Student: The target is a DUF6922 domain-containing protein from candidate-phyla bacteria: MNAKKKNGKSNKKKIAPIKFRRSLFWDVDPKTIDPKKHAAYLVERVVELGNDREARWLYHHYPRPLLRSVIKHSRVLHPSSRVLWNELLKK

The starting design is a 66-residue minibinder: NPGDTPAEMAERARKHPGRTARRLMRRLNRRQLRRAAREIRRLVRAGLTLDEIRFGAAMFVMRMLQ

This is the structural model for those sequences.
Amino acid sequence: MNAKKKNGKSNKKKIAPIKFRRSLFWDVDPKTIDPKKHAAYLVERVVELGNDREARWLYHHYPRPLLRSVIKHSRVLHPSSRVLWNELLKK
Amino acid sequence: NPGDTPAEMAERARKHPGRTARRLMRRLNRRQLRRAAREIRRLVRAGLTLDEIRFGAAMFVMRMLQ
């Protein structure tokens, strides 16, 4: 059973850096986006607008509790995006 | 597009699963959205990719709205 909370530790797999589509960040310079400092913003944008590759990166890049918290407290997500990701994050 | 036939909507879901699912699911009331959530859970447990899940959700919701 792979019950370890998100695997942040025992197996650090090198995944090719994800390229975000510019349309996710058209109002800001993508170079200023720091995934650690701007986690909630990035999570919301990818959950709402991300393609499959971007969503997979998001899923593996952030801990489940962080993802759940952002989705739970966001006031900008459409209900359909919230429903989808709530289900995705249950497992 | 409200004027699309079921076949045209299915093709749109195939080409643009995320956009189509988003548009269709926004038309659901709370009860319908709970039904969609159960279907999405089933698709997730089947191990599908995110786009495949979105396609399946779009098809499920389209049938629910017909």
């Amino acid at each position: 059973m792979n019950a370890k909370k998100k695997n942040g530790k025992s197996n650090k797999k090198k995944i090719a850096p994800i390229k975000f589509r510019r349309s996710l960040f058209w109002d800001v310079d993508p170079k200023t986006i720091d995934p650690k400092k701007h986690a909630a913003y990035l999570v919301e944008r990818v959950v709402e607008l991300g393609n499959d590759r971007e969503a997979r990166w998001l899923y593996h890049h952030y801990p489940r509790p962080l993802l759940r918290s952002v989705i739970k407290h966001s006031r900008v997500l459409h209900p359909s995006s919230r429903v989808l990701w709530n289900e995705l994050l249950k497992k | 597009n409200p004027g699309d036939t079921p076949a045209e909507m299915a093709e749109r879901a195939r080409k643009h699963p995320g956009r189509t699912a988003r548009r269709l699911m926004r038309r659901l009331n709370r009860r319908q959205l709970r039904r969609a959530a159960r279907e999405i859970r089933r698709l997730v447990r089947a191990g599908l990719t995110l786009d495949e899940i979105r396609f399946g959700a779009a098809m499920f919701v389209m049938r629910m709205l017909q």

How does it sit?

Tutor: Its third helix lays L33, A37, I40, R41 and V44 along the target helix bearing V83, L84, E87, L88 and K90. From its second helix, R26 forms a salt bridge with target E48, while its fourth helix meets target G50, D52, A55 and L84. All the structures and outcomes we discuss are computed, with no affinity measurements behind them.

Student: I'd welcome your opinion on whether D51→Y/R54→K pushes the binder's affinity up or down.

Tutor: Far down, by prediction. In the fourth helix, D51 sits near the like charge of target D52, and R54 hydrogen-bonds to the backbone of target G50. Tyrosine removes the repulsion but adds bulk, and lysine may miss that bond. No reliable pose emerges to test either idea, and the starting design remains the incumbent, our best so far.

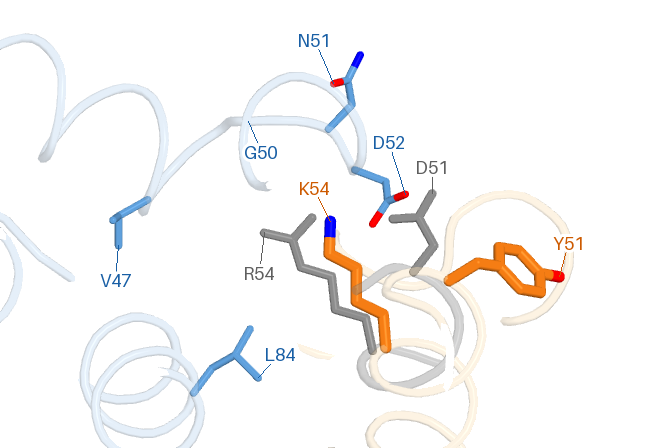
D51→Y/R54→K is overlaid on the earlier pose, with old side chains gray, new ones orange, and target G50, N51 and D52 blue. Only one of the repeated predictions is pictured each time, with dashes for its possible hydrogen bonds; the description keeps to bonds found in a majority of the models.

Student: Is the binder worse than the incumbent after R22→V/V44→I?

Tutor: Yes, it is predicted to bind far worse. R22, in the second helix, only grazes target E48 and S80, while V44 rests against target L88. The new design cannot be placed with confidence, and those modest contacts don't explain so large a loss.

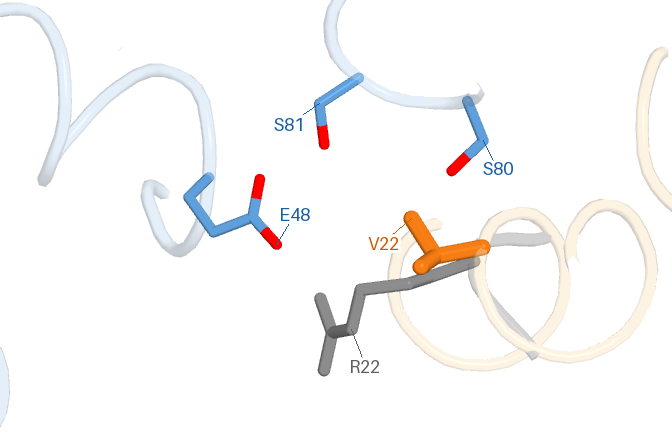
R22→V is overlaid on the earlier pose near target E48, S80 and S81.

Student: Does N29→S make the association less stable?

Tutor: No, predicted stability is about the same. Neither asparagine nor serine keeps steady contact with the target from this binder loop, so exchanging these small polar residues plausibly matters little. N29 stays.

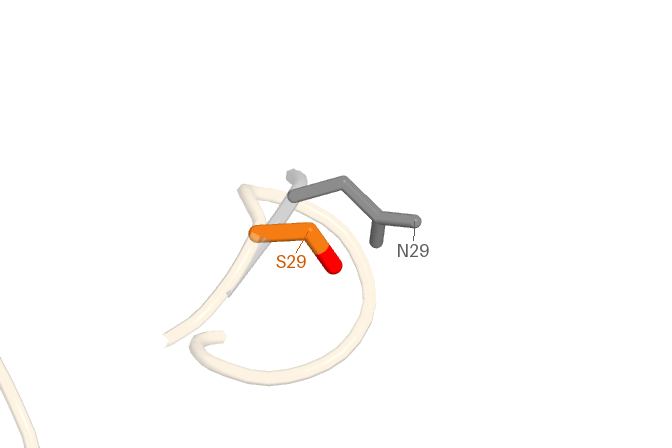
N29→S is shown with no target residue close enough to draw.

Student: Would G18→F/R41→Q leave it binding any differently from the incumbent?

Tutor: Yes, more strongly in the prediction, and this becomes the incumbent. G18, in the second helix, has no steady contact, whereas F18 packs against target D52, A55, L84 and W85 and makes a backbone hydrogen bond to D52. The ring plausibly covers nonpolar surface that glycine cannot reach. Q41 only brushes target E87 and K90, where arginine packs.

The pose also shifts. Binder R19 and L48 gain backbone hydrogen bonds to target D52 and K91, respectively, and binder D51 escapes the like charge of target D52. This comparison alone cannot divide the credit between the substitutions.

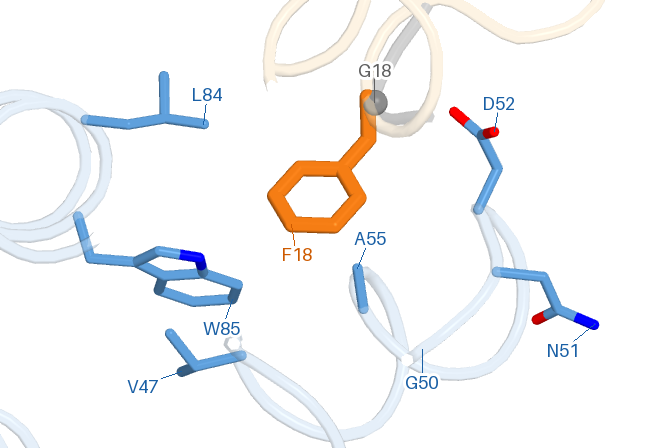
G18→F is shown near target D52, A55, L84 and W85, with the old binder overlaid on the new pose.

Student: How would you tag R22→D/L48→W: better, worse or tie?

Tutor: Worse, by a wide predicted margin. In the incumbent, R22 now lies against target E48 and L49 and hydrogen-bonds to the backbone of target G50. Aspartate cannot donate that bond and may repel E48. Tryptophan might also disturb the binder loop beside target K91, but there is no dependable pose to check.

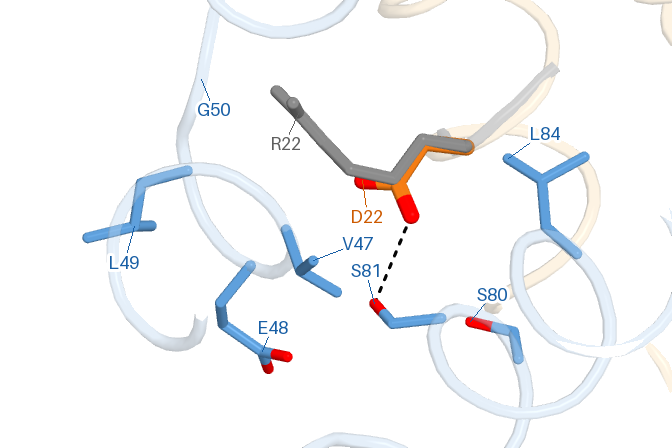
R22→D is shown near target E48, L49 and G50.

Student: Is the interaction likely to be reinforced by G47→D/L48→Q?

Tutor: No, it is predicted to be badly undermined. Where G47 hardly reaches target K91, D47 forms a salt bridge, and Q48 keeps leucine's backbone hydrogen bond to the same lysine. These contacts don't explain the loss. Perhaps the binder loop needs glycine's flexibility.

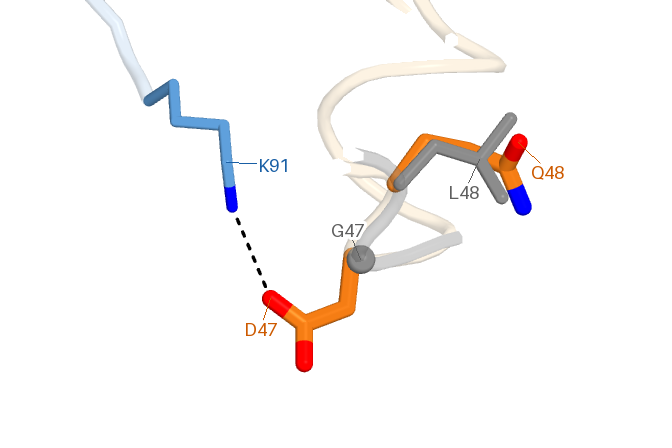
G47→D/L48→Q is shown beside target K91.

Student: In your opinion, does I40→V/L50→A push affinity up or down?

Tutor: Down, in the prediction. V40 keeps isoleucine's contacts with target L84 and E87. In the fourth helix, L50 reaches target Y59 and L88, but alanine reaches only Y59. Binder F18, M25 and V44 also lose some packing, which suggests that trimming these nonpolar side chains loosens the wider fit.

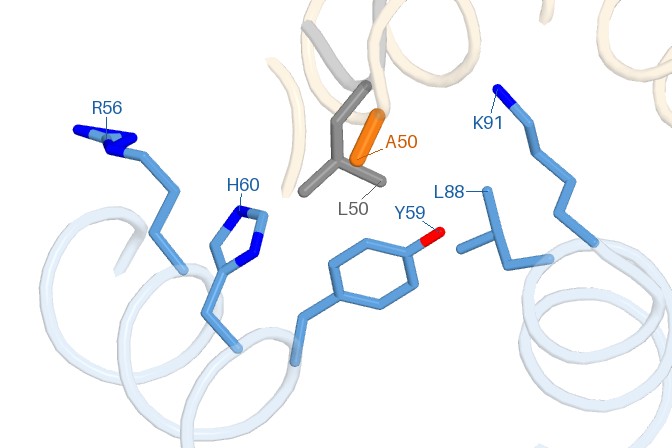
L50→A is shown near target R56, Y59 and L88.

Student: Does R26→L/A37→Y make a worse binder than the incumbent?

Tutor: Yes, predicted binding is far worse. R26 holds target E48 through both a salt bridge and a hydrogen bond to its backbone, and leans on target H78. Leucine's side chain can make neither polar link. A37 sits against target E87, where tyrosine may be too large. Either could be responsible, and no trustworthy pose results.

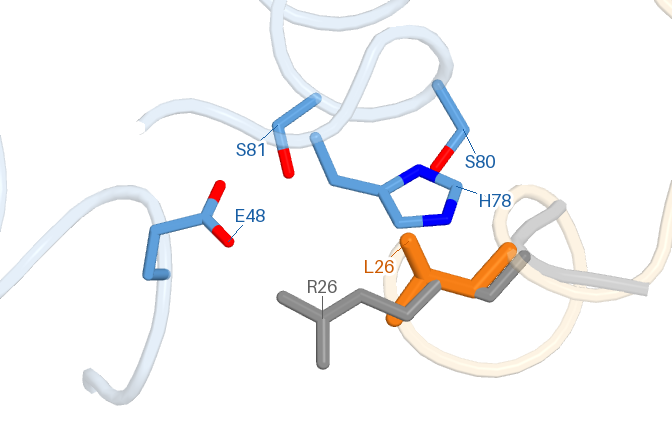
R26→L is overlaid on the earlier pose near target E48 and H78.

Student: Does R22→F/I53→F make the complex less stable?

Tutor: Yes, much less stable, as computed. Phenylalanine cannot reproduce R22's hydrogen bond to the backbone of target G50. In the fourth helix, I53 fits against target L88 and K91, and a ring might crowd them. Both explanations are inferences, since the new design's placement is uncertain.

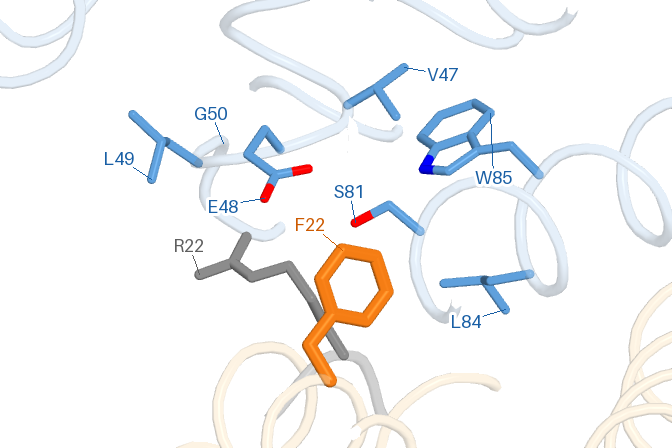
R22→F is shown near target V47, E48, L49 and G50.

Student: Would P17→L/F18→L bind the target any differently?

Tutor: Yes, far more weakly, by prediction. P17, early in the second helix, only skims target D52, while F18 covers the patch around target A55, L84 and W85. Leucine may fill that patch poorly, or losing proline may alter the start of the helix. The design finds no convincing pose.

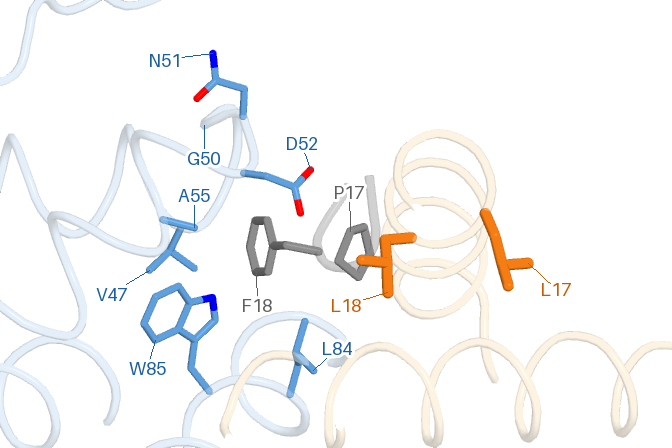
P17→L/F18→L is overlaid on the earlier pose near target D52, A55, L84 and W85.

Student: Which tag fits H16→R/M25→S: better, worse or tie?

Tutor: Worse, and the predicted drop is large. Loop residue H16 has a faint contact with target D52, and arginine has no steady one. M25, in the second helix, lies against target V83 and L84, whereas serine scarcely reaches V83, and the binder sits differently. A small polar side chain probably suits that nonpolar surface poorly, though its effect isn't isolated.

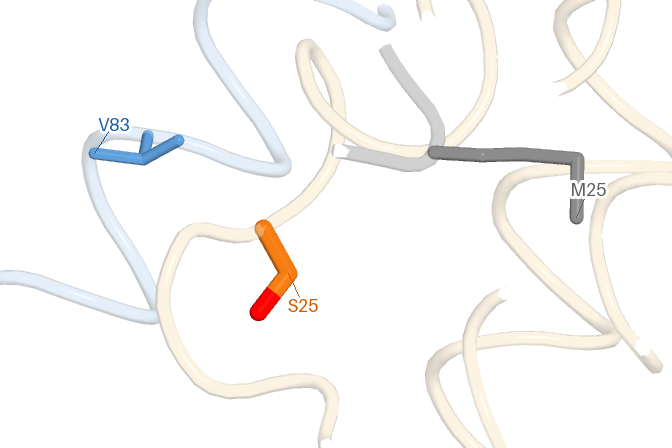
M25→S is shown beside target V83, with the old binder overlaid on the new pose.

Student: Is R22→E/D51→Y likely to reinforce the interaction?

Tutor: No, it is expected to undermine it severely. E22 hydrogen-bonds to target S81 and touches L84, replacing arginine's hold on target E48, L49 and G50. The incumbent's D51 forms a salt bridge with target R56, while tyrosine finds no steady partner. Both positions seem to lose a good charge match.

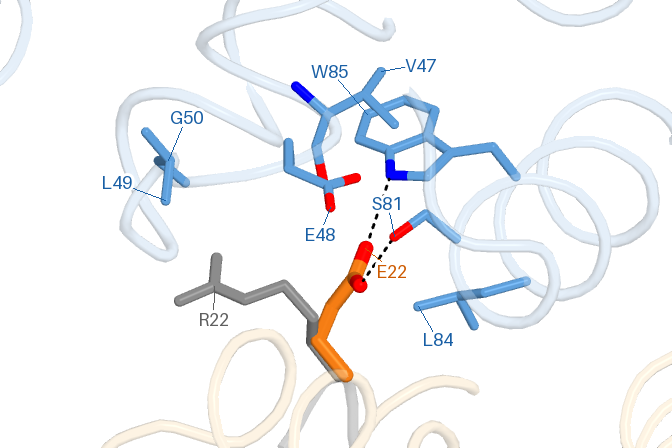
R22→E is shown near target E48, G50, S81 and L84.

Student: What is your view on R19→Q/A21→L: affinity up or down?

Tutor: Up, by prediction, so both second-helix substitutions enter the incumbent. A21 has no steady contact, but leucine reaches target L84. R19 makes a backbone hydrogen bond to target D52, and Q19 packs against target N51. Binder I53 and R54 lose their packing against target L88. Extra nonpolar cover on L84 may outweigh that, although glutamine could contribute too.

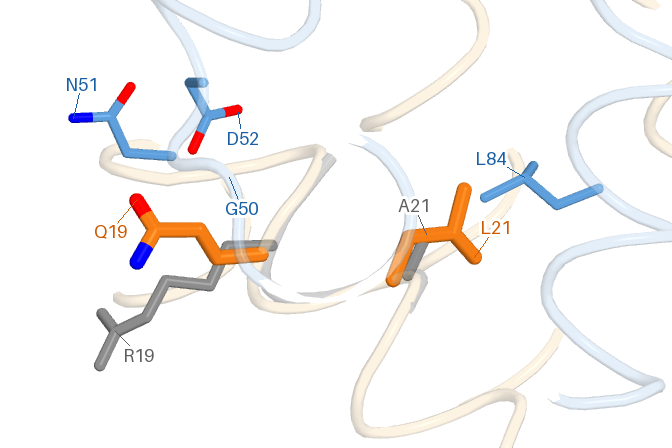
R19→Q/A21→L is shown near target N51, D52 and L84.

Student: Is the binder worse than this incumbent after R54→H?

Tutor: No, it is predicted to bind better and becomes the incumbent. R54 only grazes target D52, A55, R56 and L88, whereas histidine settles against L88. A compact, mostly neutral ring may suit a site between that leucine and the positive R56. The gain belongs to this substitution alone, and comes despite binder F18 losing target L84, and binder L48 and I53 losing contacts with target K91.

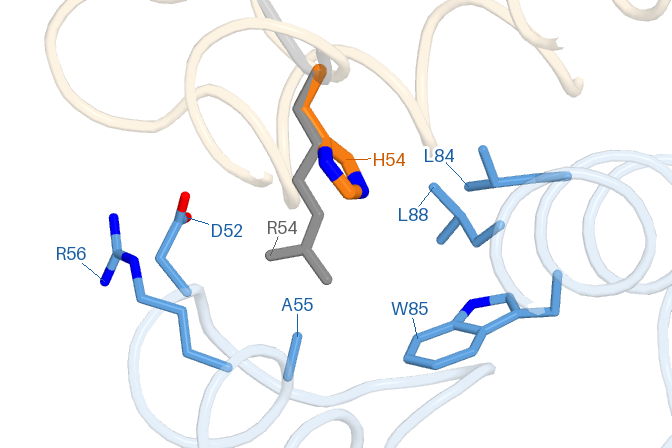
R54→H is shown near target D52, A55, R56 and L88.

Student: Does P17→Y/A37→Y make the association less stable?

Tutor: Yes, far less stable in the prediction. P17 is barely in reach of target D52, and A37 lies close against target E87. No credible pose shows where the tyrosines go. Both designs containing A37→Y fare badly, which suggests crowding, but each carries another substitution.

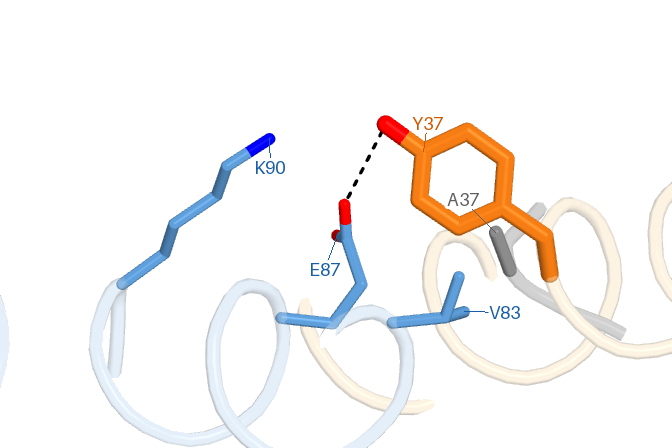
A37→Y is shown near target V83, E87 and K90.

Student: Would Q41→R leave binding any different from the incumbent's?

Tutor: No, essentially no different, as modelled, so Q41 stays. Glutamine only brushes target E87 and K90. Arginine gains a salt bridge with E87 but approaches the like charge of K90, and binder L50 loses its packing against target R56, so the effects may cancel. This reversal also suggests that F18 drives the earlier gain from G18→F/R41→Q.

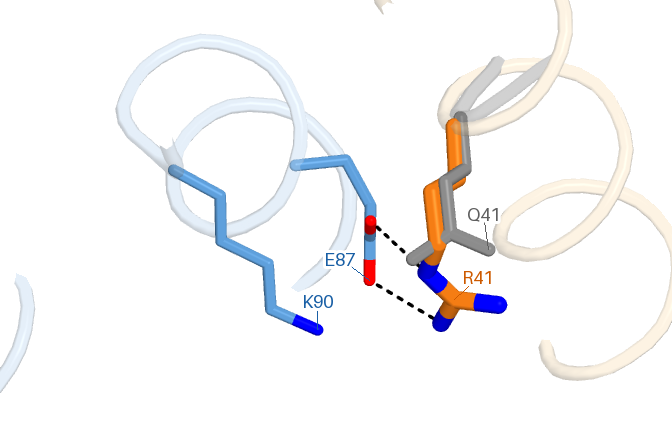
Q41→R is shown beside target E87 and K90.

Student: Which design is best overall?

Tutor: The one carrying G18→F/R19→Q/A21→L/R41→Q/R54→H, which has a confidently modelled interface and is predicted to bind far better than the start: NPGDTPAEMAERARKHPFQTLRRLMRRLNRRQLRRAAREIQRLVRAGLTLDEIHFGAAMFVMRMLQ

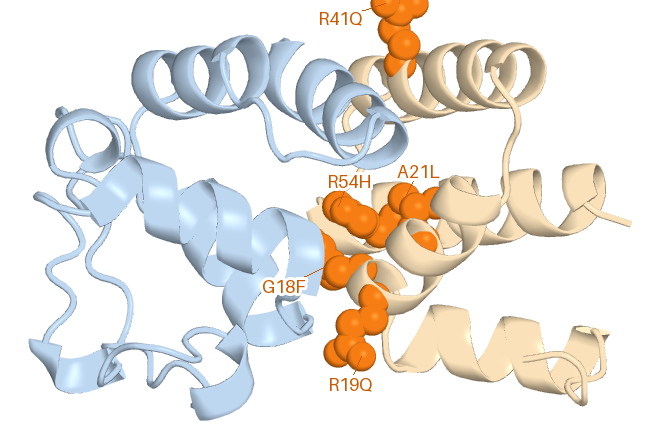
The whole final complex shows the target in pale blue, the binder in pale orange, and side chains that differ from the start as orange spheres.

Student: What does this target want from a binder?

Tutor: The predictions favor a second helix with an aromatic F18 against target D52, A55 and R56, a polar Q19 beside target N51, and nonpolar L21 and M25 over target L84. They also favor keeping R22 and R26, which donate hydrogen bonds to the target's backbone around E48 and complement its charge.

In the third helix, the favored design keeps a small A37 and a nonpolar I40 against target E87, while position 41 accepts glutamine or arginine. In the fourth, it has a full-sized L50 on target Y59, an acidic D51 paired with target R56, and a compact H54 on target L88.

The predictions disfavor replacing arginines 22 and 26, shrinking the nonpolar contacts, adding bulk at binder positions 37 or 53, and altering the G47–L48 loop, although all those warnings come from paired substitutions. An added salt bridge is not enough to guarantee better predicted binding.